How can a small helical protein cover a surface that mixes charge with grease? The target, a dehydrogenase from Micrococcaceae, presents a largely helical site where arginines lie near methionines and alanines. A binder must compensate the charged groups for the water it displaces while also fitting the nonpolar ones.

Target sequence: MGFFSRLRDQRAISRDLGQGVWRRAHDRFVRSLDRVFQVLEGIEDNDLYNEVVVRANELADLLPQVRQLCIDSQKLTPSEDEHIPQATSQVHRALTKSANDLATTAQVIAMMRMQAKDGEETNLKPVEHRAQIVKDDVSQAAKLLADVK

Starting minibinder, 83 residues: DLDEFYSDLLDRFREHGFDDSILDTIREAREQGLSPDEVEDRVDEAFDEILDEFFDNGPSLSALEEFLALMEIFDDFFSFYRR

Computed backbone of the complex, before any changes:
Amino acid sequence: MGFFSRLRDQRAISRDLGQGVWRRAHDRFVRSLDRVFQVLEGIEDNDLYNEVVVRANELADLLPQVRQLCIDSQKLTPSEDEHIPQATSQVHRALTKSANDLATTAQVIAMMRMQAKDGEETNLKPVEHRAQIVKDDVSQAAKLLADVK
Amino acid sequence: DLDEFYSDLLDRFREHGFDDSILDTIREAREQGLSPDEVEDRVDEAFDEILDEFFDNGPSLSALEEFLALMEIFDDFFSFYRR
Repeated sequence: MGFFSRLRDQRAISRDLGQGVWRRAHDRFVRSLDRVFQVLEGIEDNDLYNEVVVRANELADLLPQVRQLCIDSQKLTPSEDEHIPQATSQVHRALTKSANDLATTAQVIAMMRMQAKDGEETNLKPVEHRAQIVKDDVSQAAKLLADVK
Repeated sequence: DLDEFYSDLLDRFREHGFDDSILDTIREAREQGLSPDEVEDRVDEAFDEILDEFFDNGPSLSALEEFLALMEIFDDFFSFYRR
């Protein structure tokens, strides 16, 4: 259980997220974020670690916005089961896409780490590209929620 | 048509060798009458759980590449149906 997962368990955050799809979307983003930090902690080259951790911190800085989007969506269209409210279904998709792209970012970091361990030349561009996609996904979710309101 | 959507989804995933746990997730979603967005969310959650196990157990580079290819097939299927 990682640091971001422990923050997810706070009682006040739990109440505002409900027990449905918005909580699940929030928790998936948190889980993917923990995975990014778990994978980067295995990087042995200090210069590579320092470059990756900058990108990881930028992704972690998205968490307050993701959390607020989930809370606002729960308030606007409450969910307490597995059915996605129709009015905000595109917001939900954008949020779950952001978590999926964040998990893919962790996978790309893991692949780069293994290539570095094998002595291959490493390229940070795939990590940077995936991180930007996550940022764009969160921005899209924010835009979509604003359009529903 | 939801029945056609599920038929196409199951045929596509079975053809590409998705494991039984993913196929069973889709079959259960079909029995519950979940929408395409809802089954996509359910399968995304299943992928998350598999990926968690990979990172906990130190997967090989080839295993990560194979799993990423499966995720790409999944994304392509749902992108096509959203078109």

The binder meets the target through its third and fourth helices. Every structure and every effect on binding here is computed rather than measured. Each candidate is made from, and compared with, the best design so far, called the baseline.

## Candidate 1

E72D: keep or toss, binding-wise?

Prediction: Toss; binding worsens. Binder E72, in helix 4, has no steady target partner, yet shortening it leaves the model unsure where the binder sits. The contacts do not explain this loss.

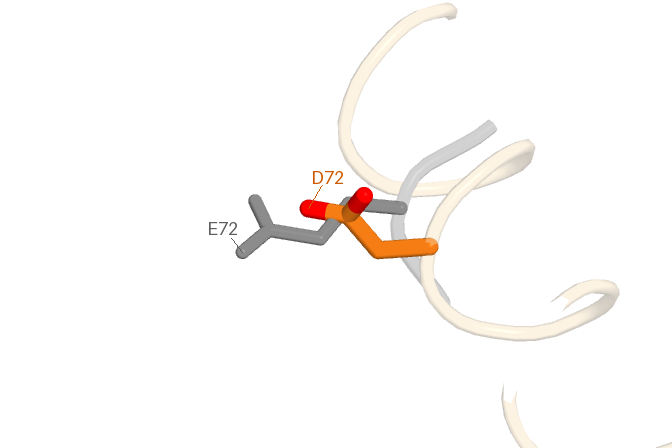
E72D is laid onto the baseline's pose, with the old side chain gray and the new one orange; target residues, blue in close-ups, are too distant to appear here. Each close-up shows one of several predicted models, with close polar atoms joined by dashes; a bond that most other predictions lack is treated as absent in the text.

## Candidate 2

Does D41W reduce the binder's affinity for the target?

Prediction: Yes, sharply. Binder D41, in helix 3, forms salt bridges with target R24 and R28 and rests against H92. The variant cannot be placed reliably, plausibly because tryptophan removes the charge and adds bulk.

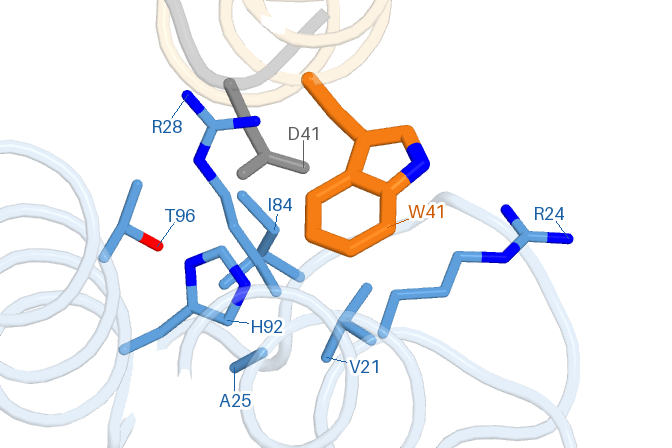
D41W is shown among target residues including R24, R28, I84 and H92.

## Candidate 3

How does affinity change with E65D?

Prediction: It falls steeply. Binder E65, in helix 4, lies against target M111, and no dependable complex emerges with aspartate. Since the charge is unchanged, shorter reach or aspartate's weaker preference for helices may be responsible.

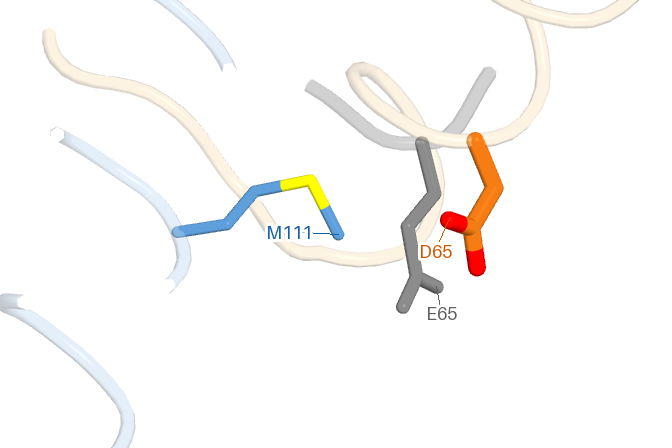
E65D is shown beside target M111.

## Candidate 4

Does L64M+R82F cost us anything in binding to the target?

Prediction: No, it gains binding, and both edits enter the baseline. Binder M64 retains leucine's backbone hydrogen bond to target Q107 and its contacts with M111 and M114, and now also packs against Q107. Binder F82 leans on target R93 as arginine does, without pairing two positive charges.

Elsewhere, binder F55 reaches target A110, binder D48 loses its bridge to target R28, and binder D75 approaches the like-charged target D101. Better packing and relief of repulsion at position 82 are both plausible causes, but neither edit is tested alone.

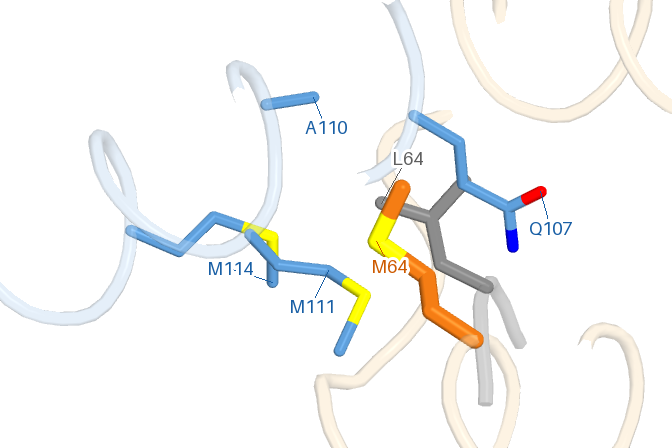
L64M is shown with target Q107, A110, M111 and M114.

## Candidate 5

D52A+F55M: keep or toss?

Prediction: Toss; binding worsens greatly. In the baseline, binder D52 pairs with target R35, while binder F55 nestles among target R35, V39, A106, Q107 and A110. The variant has no trustworthy placement, and losing the charge, the ring or both could be why.

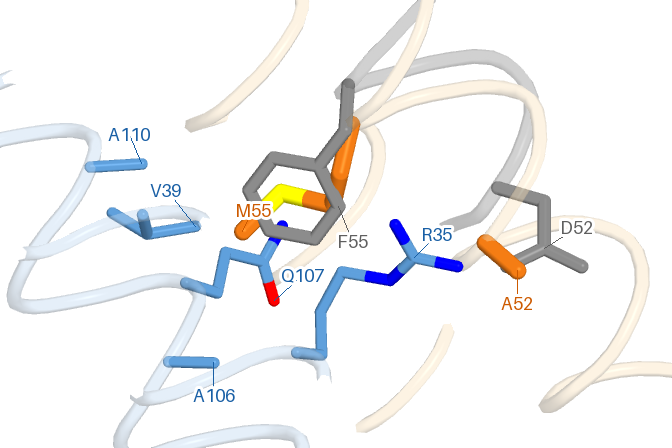
D52A+F55M is shown with target R35, V39, A106, Q107 and A110.

## Candidate 6

Does E38D+L68E reduce affinity?

Prediction: Yes, by a wide margin. Binder E38 rests on target I84, and binder L68 on target Q107 and M111; the variant's contacts are too uncertain to read. Shortening one side chain and charging the other may spoil both patches.

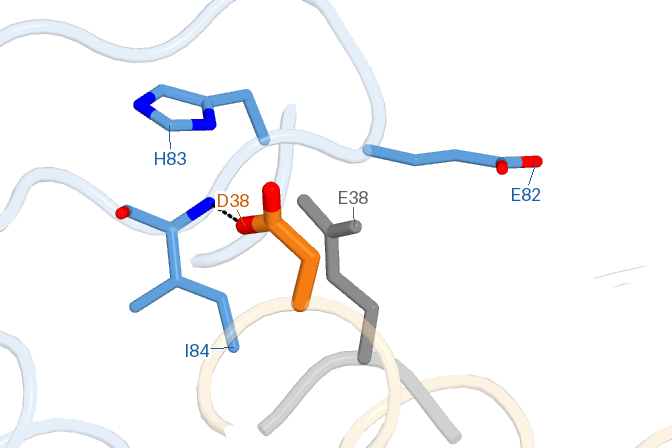
E38D is shown with target E82, H83 and I84.

## Candidate 7

What happens to affinity with E38K?

Prediction: It drops sharply. Replacing binder E38, which touches target I84, leaves no convincing bound arrangement. This target loop seems to prefer glutamate to a positive charge here, despite carrying an acid of its own, E82.

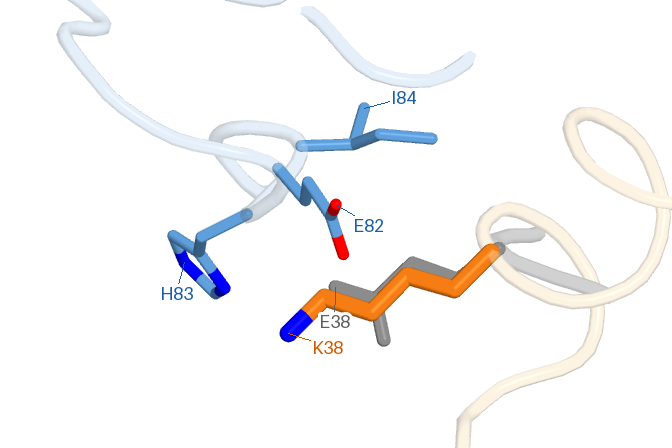
E38K is laid onto the baseline's pose beside target E82, H83 and I84.

## Candidate 8

Does D1S+M71K cost any binding?

Prediction: No, binding improves, and both edits carry forward. Binder position 1 has no lasting target contact before or after. Binder M71 grazes target T104 and Q107, whereas K71 grazes target N100, and the like-charge encounter between binder D75 and target D101 disappears. Lysine may ease the local excess of negative charge, though its share cannot be separated from that of D1S.

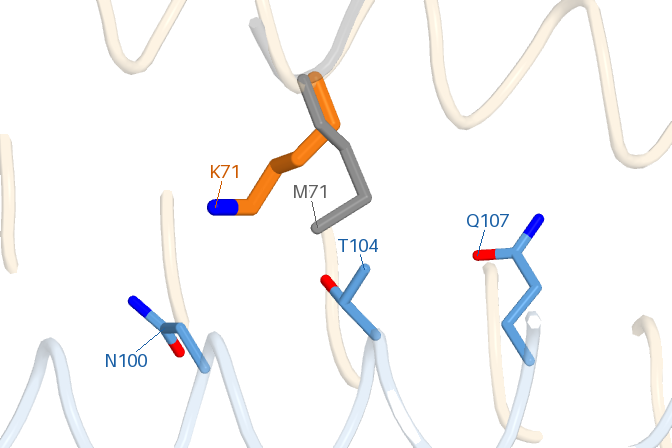
M71K is shown with target N100, T104 and Q107.

## Candidate 9

L61F+E65W: keep or toss, as far as binding goes?

Prediction: Toss; binding is much weaker. Binder F61 keeps leucine's contacts with target M111 and M114 and adds Q115, while binder W65 still meets target M111. The contacts give no clear reason for the loss, though two large rings may fit this patch awkwardly.

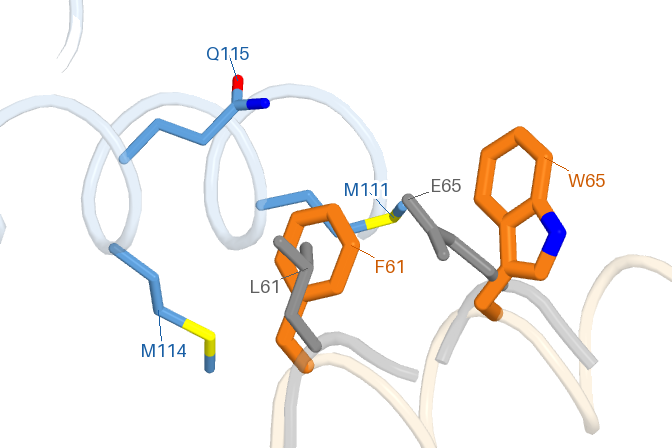
L61F+E65W is shown with target M111, M114 and Q115.

## Candidate 10

Does D52L+F55Q lower affinity for the target?

Prediction: Yes, greatly. Binder L52 touches target R35 but cannot form aspartate's salt bridge. Binder Q55 hydrogen-bonds to target R35 and Q107, giving up the ring's contacts with V39, A106 and A110. Amid other shifts along helix 3, the new polar bonds apparently fail to repay the lost charge pairing and nonpolar burial.

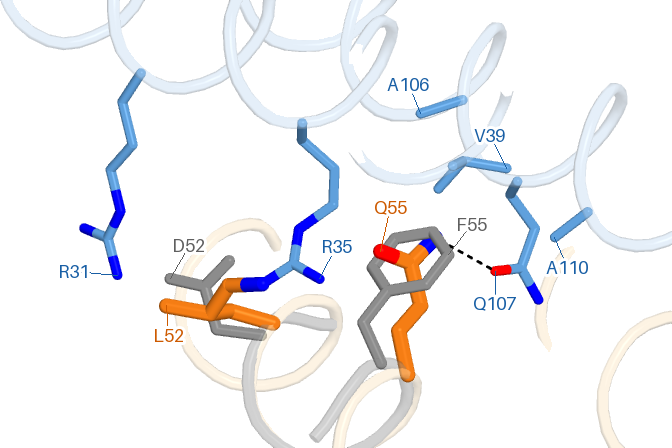
D52L+F55Q is shown with target residues including R35, V39, Q107 and A110.

## Candidate 11

How does affinity respond to R42F?

Prediction: It falls. Binder R42 forms a salt bridge with target E82, which phenylalanine only brushes. The likely cost is the missing positive partner for that acid.

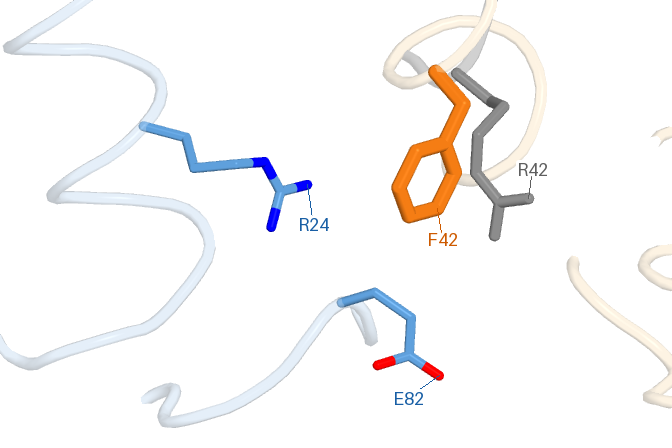
R42F is shown with target R24 and E82.

## Candidate 12

Does F47Q cost us anything in binding?

Prediction: Yes, a great deal. Neither residue at binder position 47 steadily touches the target, yet contacts shift elsewhere: binder E45 loses its bridge to target R28 while binder D48 gains one, and binder F82 leaves target R93. Phenylalanine may support the binder's own fold and so position the interface indirectly.

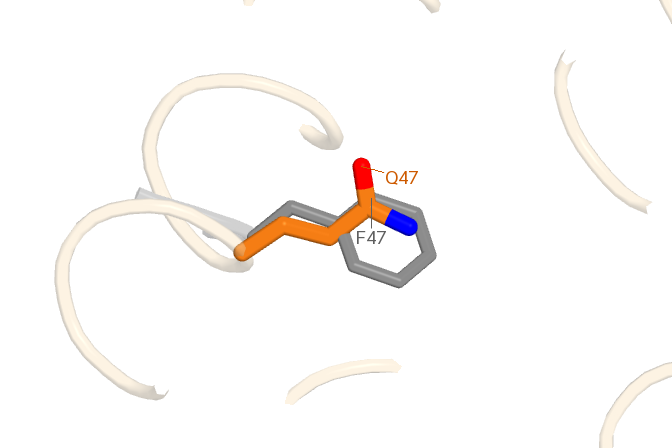
F47Q is shown with no target residue near enough to draw.

## Candidate 13

R42Y+D48K: keep or toss?

Prediction: Toss; binding worsens severely. The edits remove the binder's side of two salt bridges, R42 to target E82 and D48 to target R31, and the resulting complex is uncertain. Lysine probably also meets repulsion from the target's arginines, although its effect is not isolated.

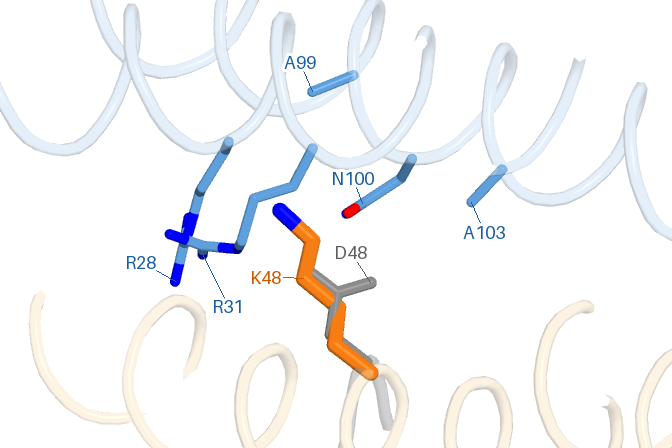
D48K is shown with target R28, R31, A99, N100 and A103.

## Candidate 14

Does E38D+E65A reduce the binder's affinity?

Prediction: Yes, it reduces it. In this baseline, binder E38 hydrogen-bonds to target H83 and packs against H83 and I84. Aspartate keeps that bond and adds one to the I84 backbone but loses the packing, while binder A65 scarcely reaches target M111. Both replacements may be too short for close contact.

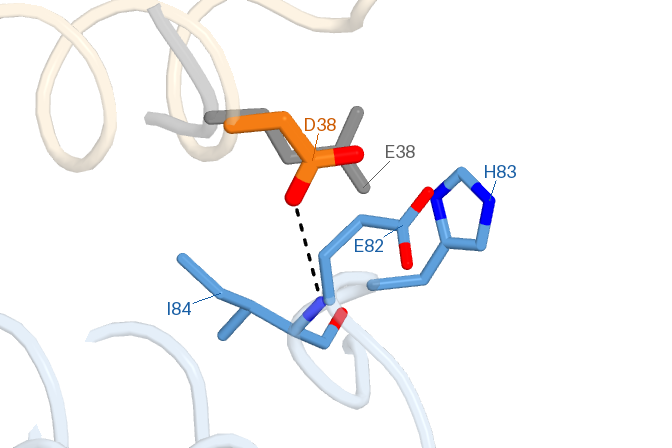
E38D is shown beside target E82, H83 and I84.

## Candidate 15

What change in affinity follows from K71E?

Prediction: Affinity falls. Binder K71 skims target N100, and glutamate instead skims T104 and Q107. Binder E72 gains a bridge to target R130, but binder L51 leaves target A103 and binder M64 loses its backbone bond to target Q107. The result fits the idea that a positive charge suits this acidic stretch of helix 4.

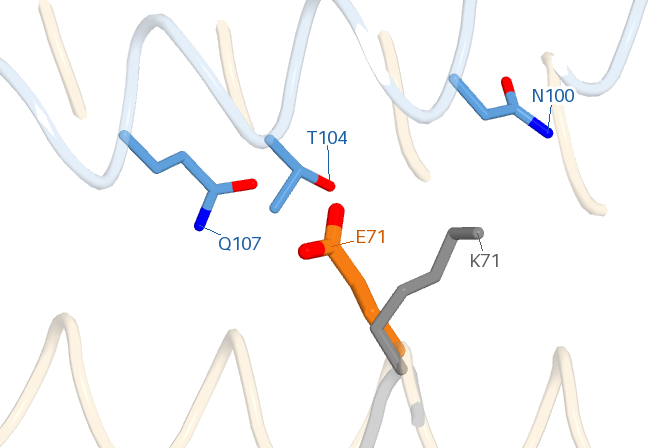
K71E is shown with target N100, T104 and Q107.

## Candidate 16

Is there a binding cost to E45D+S79E?

Prediction: No cost; binding roughly holds, and the baseline stays as it is. Binder D45 preserves the bridges to target R24 and R28, though not the packing on R28. Binder E79 bridges to target R93 where serine has no steady partner, and binder L68 leaves target Q107. The edits may each matter little, or they may cancel.

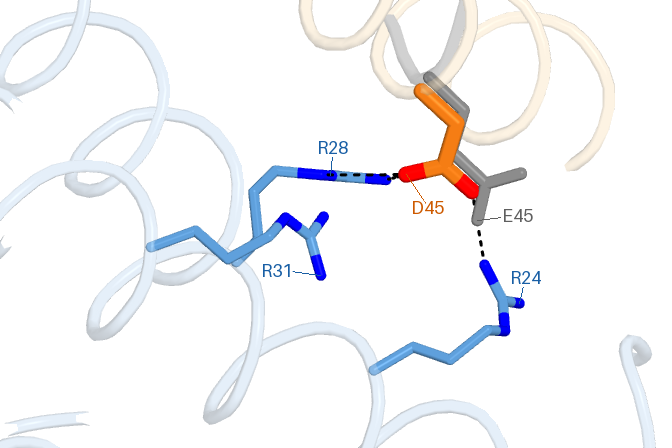
E45D is shown with target R24, R28 and R31.

## Candidate 17

P59H+E65P: keep or toss, binding-wise?

Prediction: Toss; binding is far weaker. Histidine loses the faint contact of binder loop residue P59 with target M114. Binder P65 still touches target M111, but binder L61 no longer does, and binder M64 loses its backbone bond to target Q107. Proline lacks a backbone hydrogen-bond donor and may distort helix 4, though either edit could contribute.

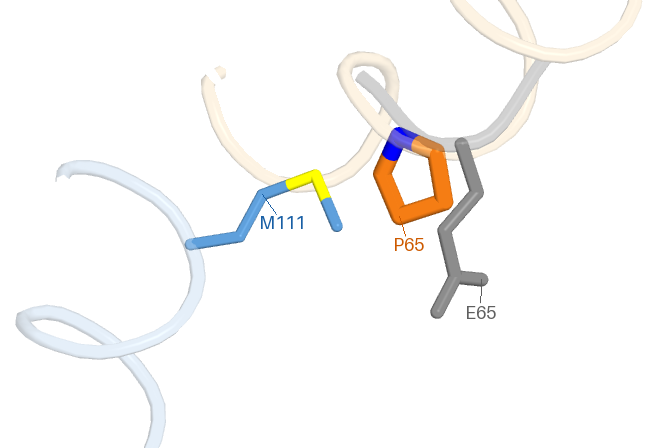
E65P is shown beside target M111.

## Candidate 18

Does E65S+L68Y weaken affinity?

Prediction: Yes, sharply. Binder E65 and L68 both lie against target M111. Serine hardly reaches it, and tyrosine instead contacts target T104 and Q107 and hydrogen-bonds to the A103 backbone. Uncovering M111, along with packing lost elsewhere, may outweigh the new bond.

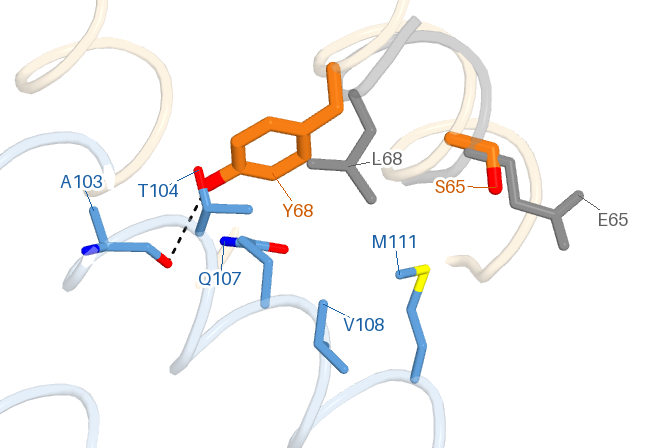
E65S+L68Y is shown with target A103, T104, Q107, V108 and M111.

## Candidate 19

How does affinity change with D44E?

Prediction: It rises, and the edit joins the baseline. Binder D44 touches and hydrogen-bonds to target N100. Glutamate stays against N100 but exchanges that bond for one to target T96 and a salt bridge with target R28. Its extra methylene probably brings the charge within reach of the arginine.

Elsewhere, binder D48 and E72 gain bridges to target R28 and R130, respectively, and binder K71 hydrogen-bonds to target T104. Binder M64 and L68 stop packing against target Q107.

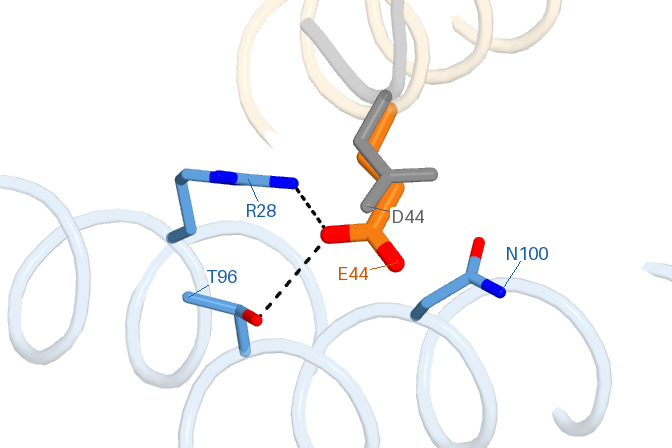
D44E is shown with target R28, T96 and N100.

## The resulting design

Candidate 19 is the best overall, carrying D1S+D44E+L64M+M71K+R82F. Its predicted binding is far better than the starting design's, and its interface is modelled with confidence.

Final sequence: SLDEFYSDLLDRFREHGFDDSILDTIREAREQGLSPDEVEDRVEEAFDEILDEFFDNGPSLSAMEEFLALKEIFDDFFSFYFR

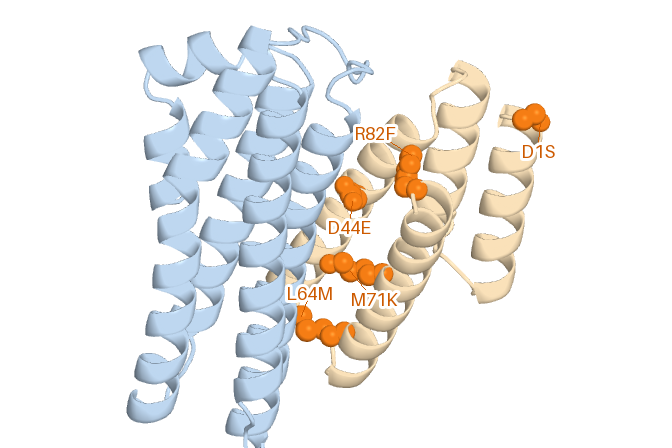
The whole final complex shows the target in pale blue and the binder in pale orange, with side chains that differ from the start as orange spheres.

## What does this target want from a binder?

The predictions favor an acidic face on helix 3. Binder D41, E44, E45, D48 and D52 pair with the target's R24, R28, R31 and R35, and binder E40 with target R93. Length matters locally: glutamate beats aspartate at binder position 44, while either appears workable at 45. At the target's loop, the preferred partners are binder E38 for H83 and I84, and a positive binder R42 for E82.

For packing, the predictions favor binder F55 among target V39, A106 and A110, with binder L61, M64 and E65 around target M111. They also favor lysine over glutamate at binder position 71. An uncharged binder F82 beside target R93 looks suitable, although it and M64 are supported only as a pair. Binder F47 and E72 are worth retaining even where they show no steady contact.

The predictions argue against removing or reversing paired charges on helix 3, crowding the methionine patch with aromatic rings, or placing proline within helix 4. Every candidate that replaces binder E38, F55, E65 or L68 is predicted to bind worse, though most of those carry a second edit.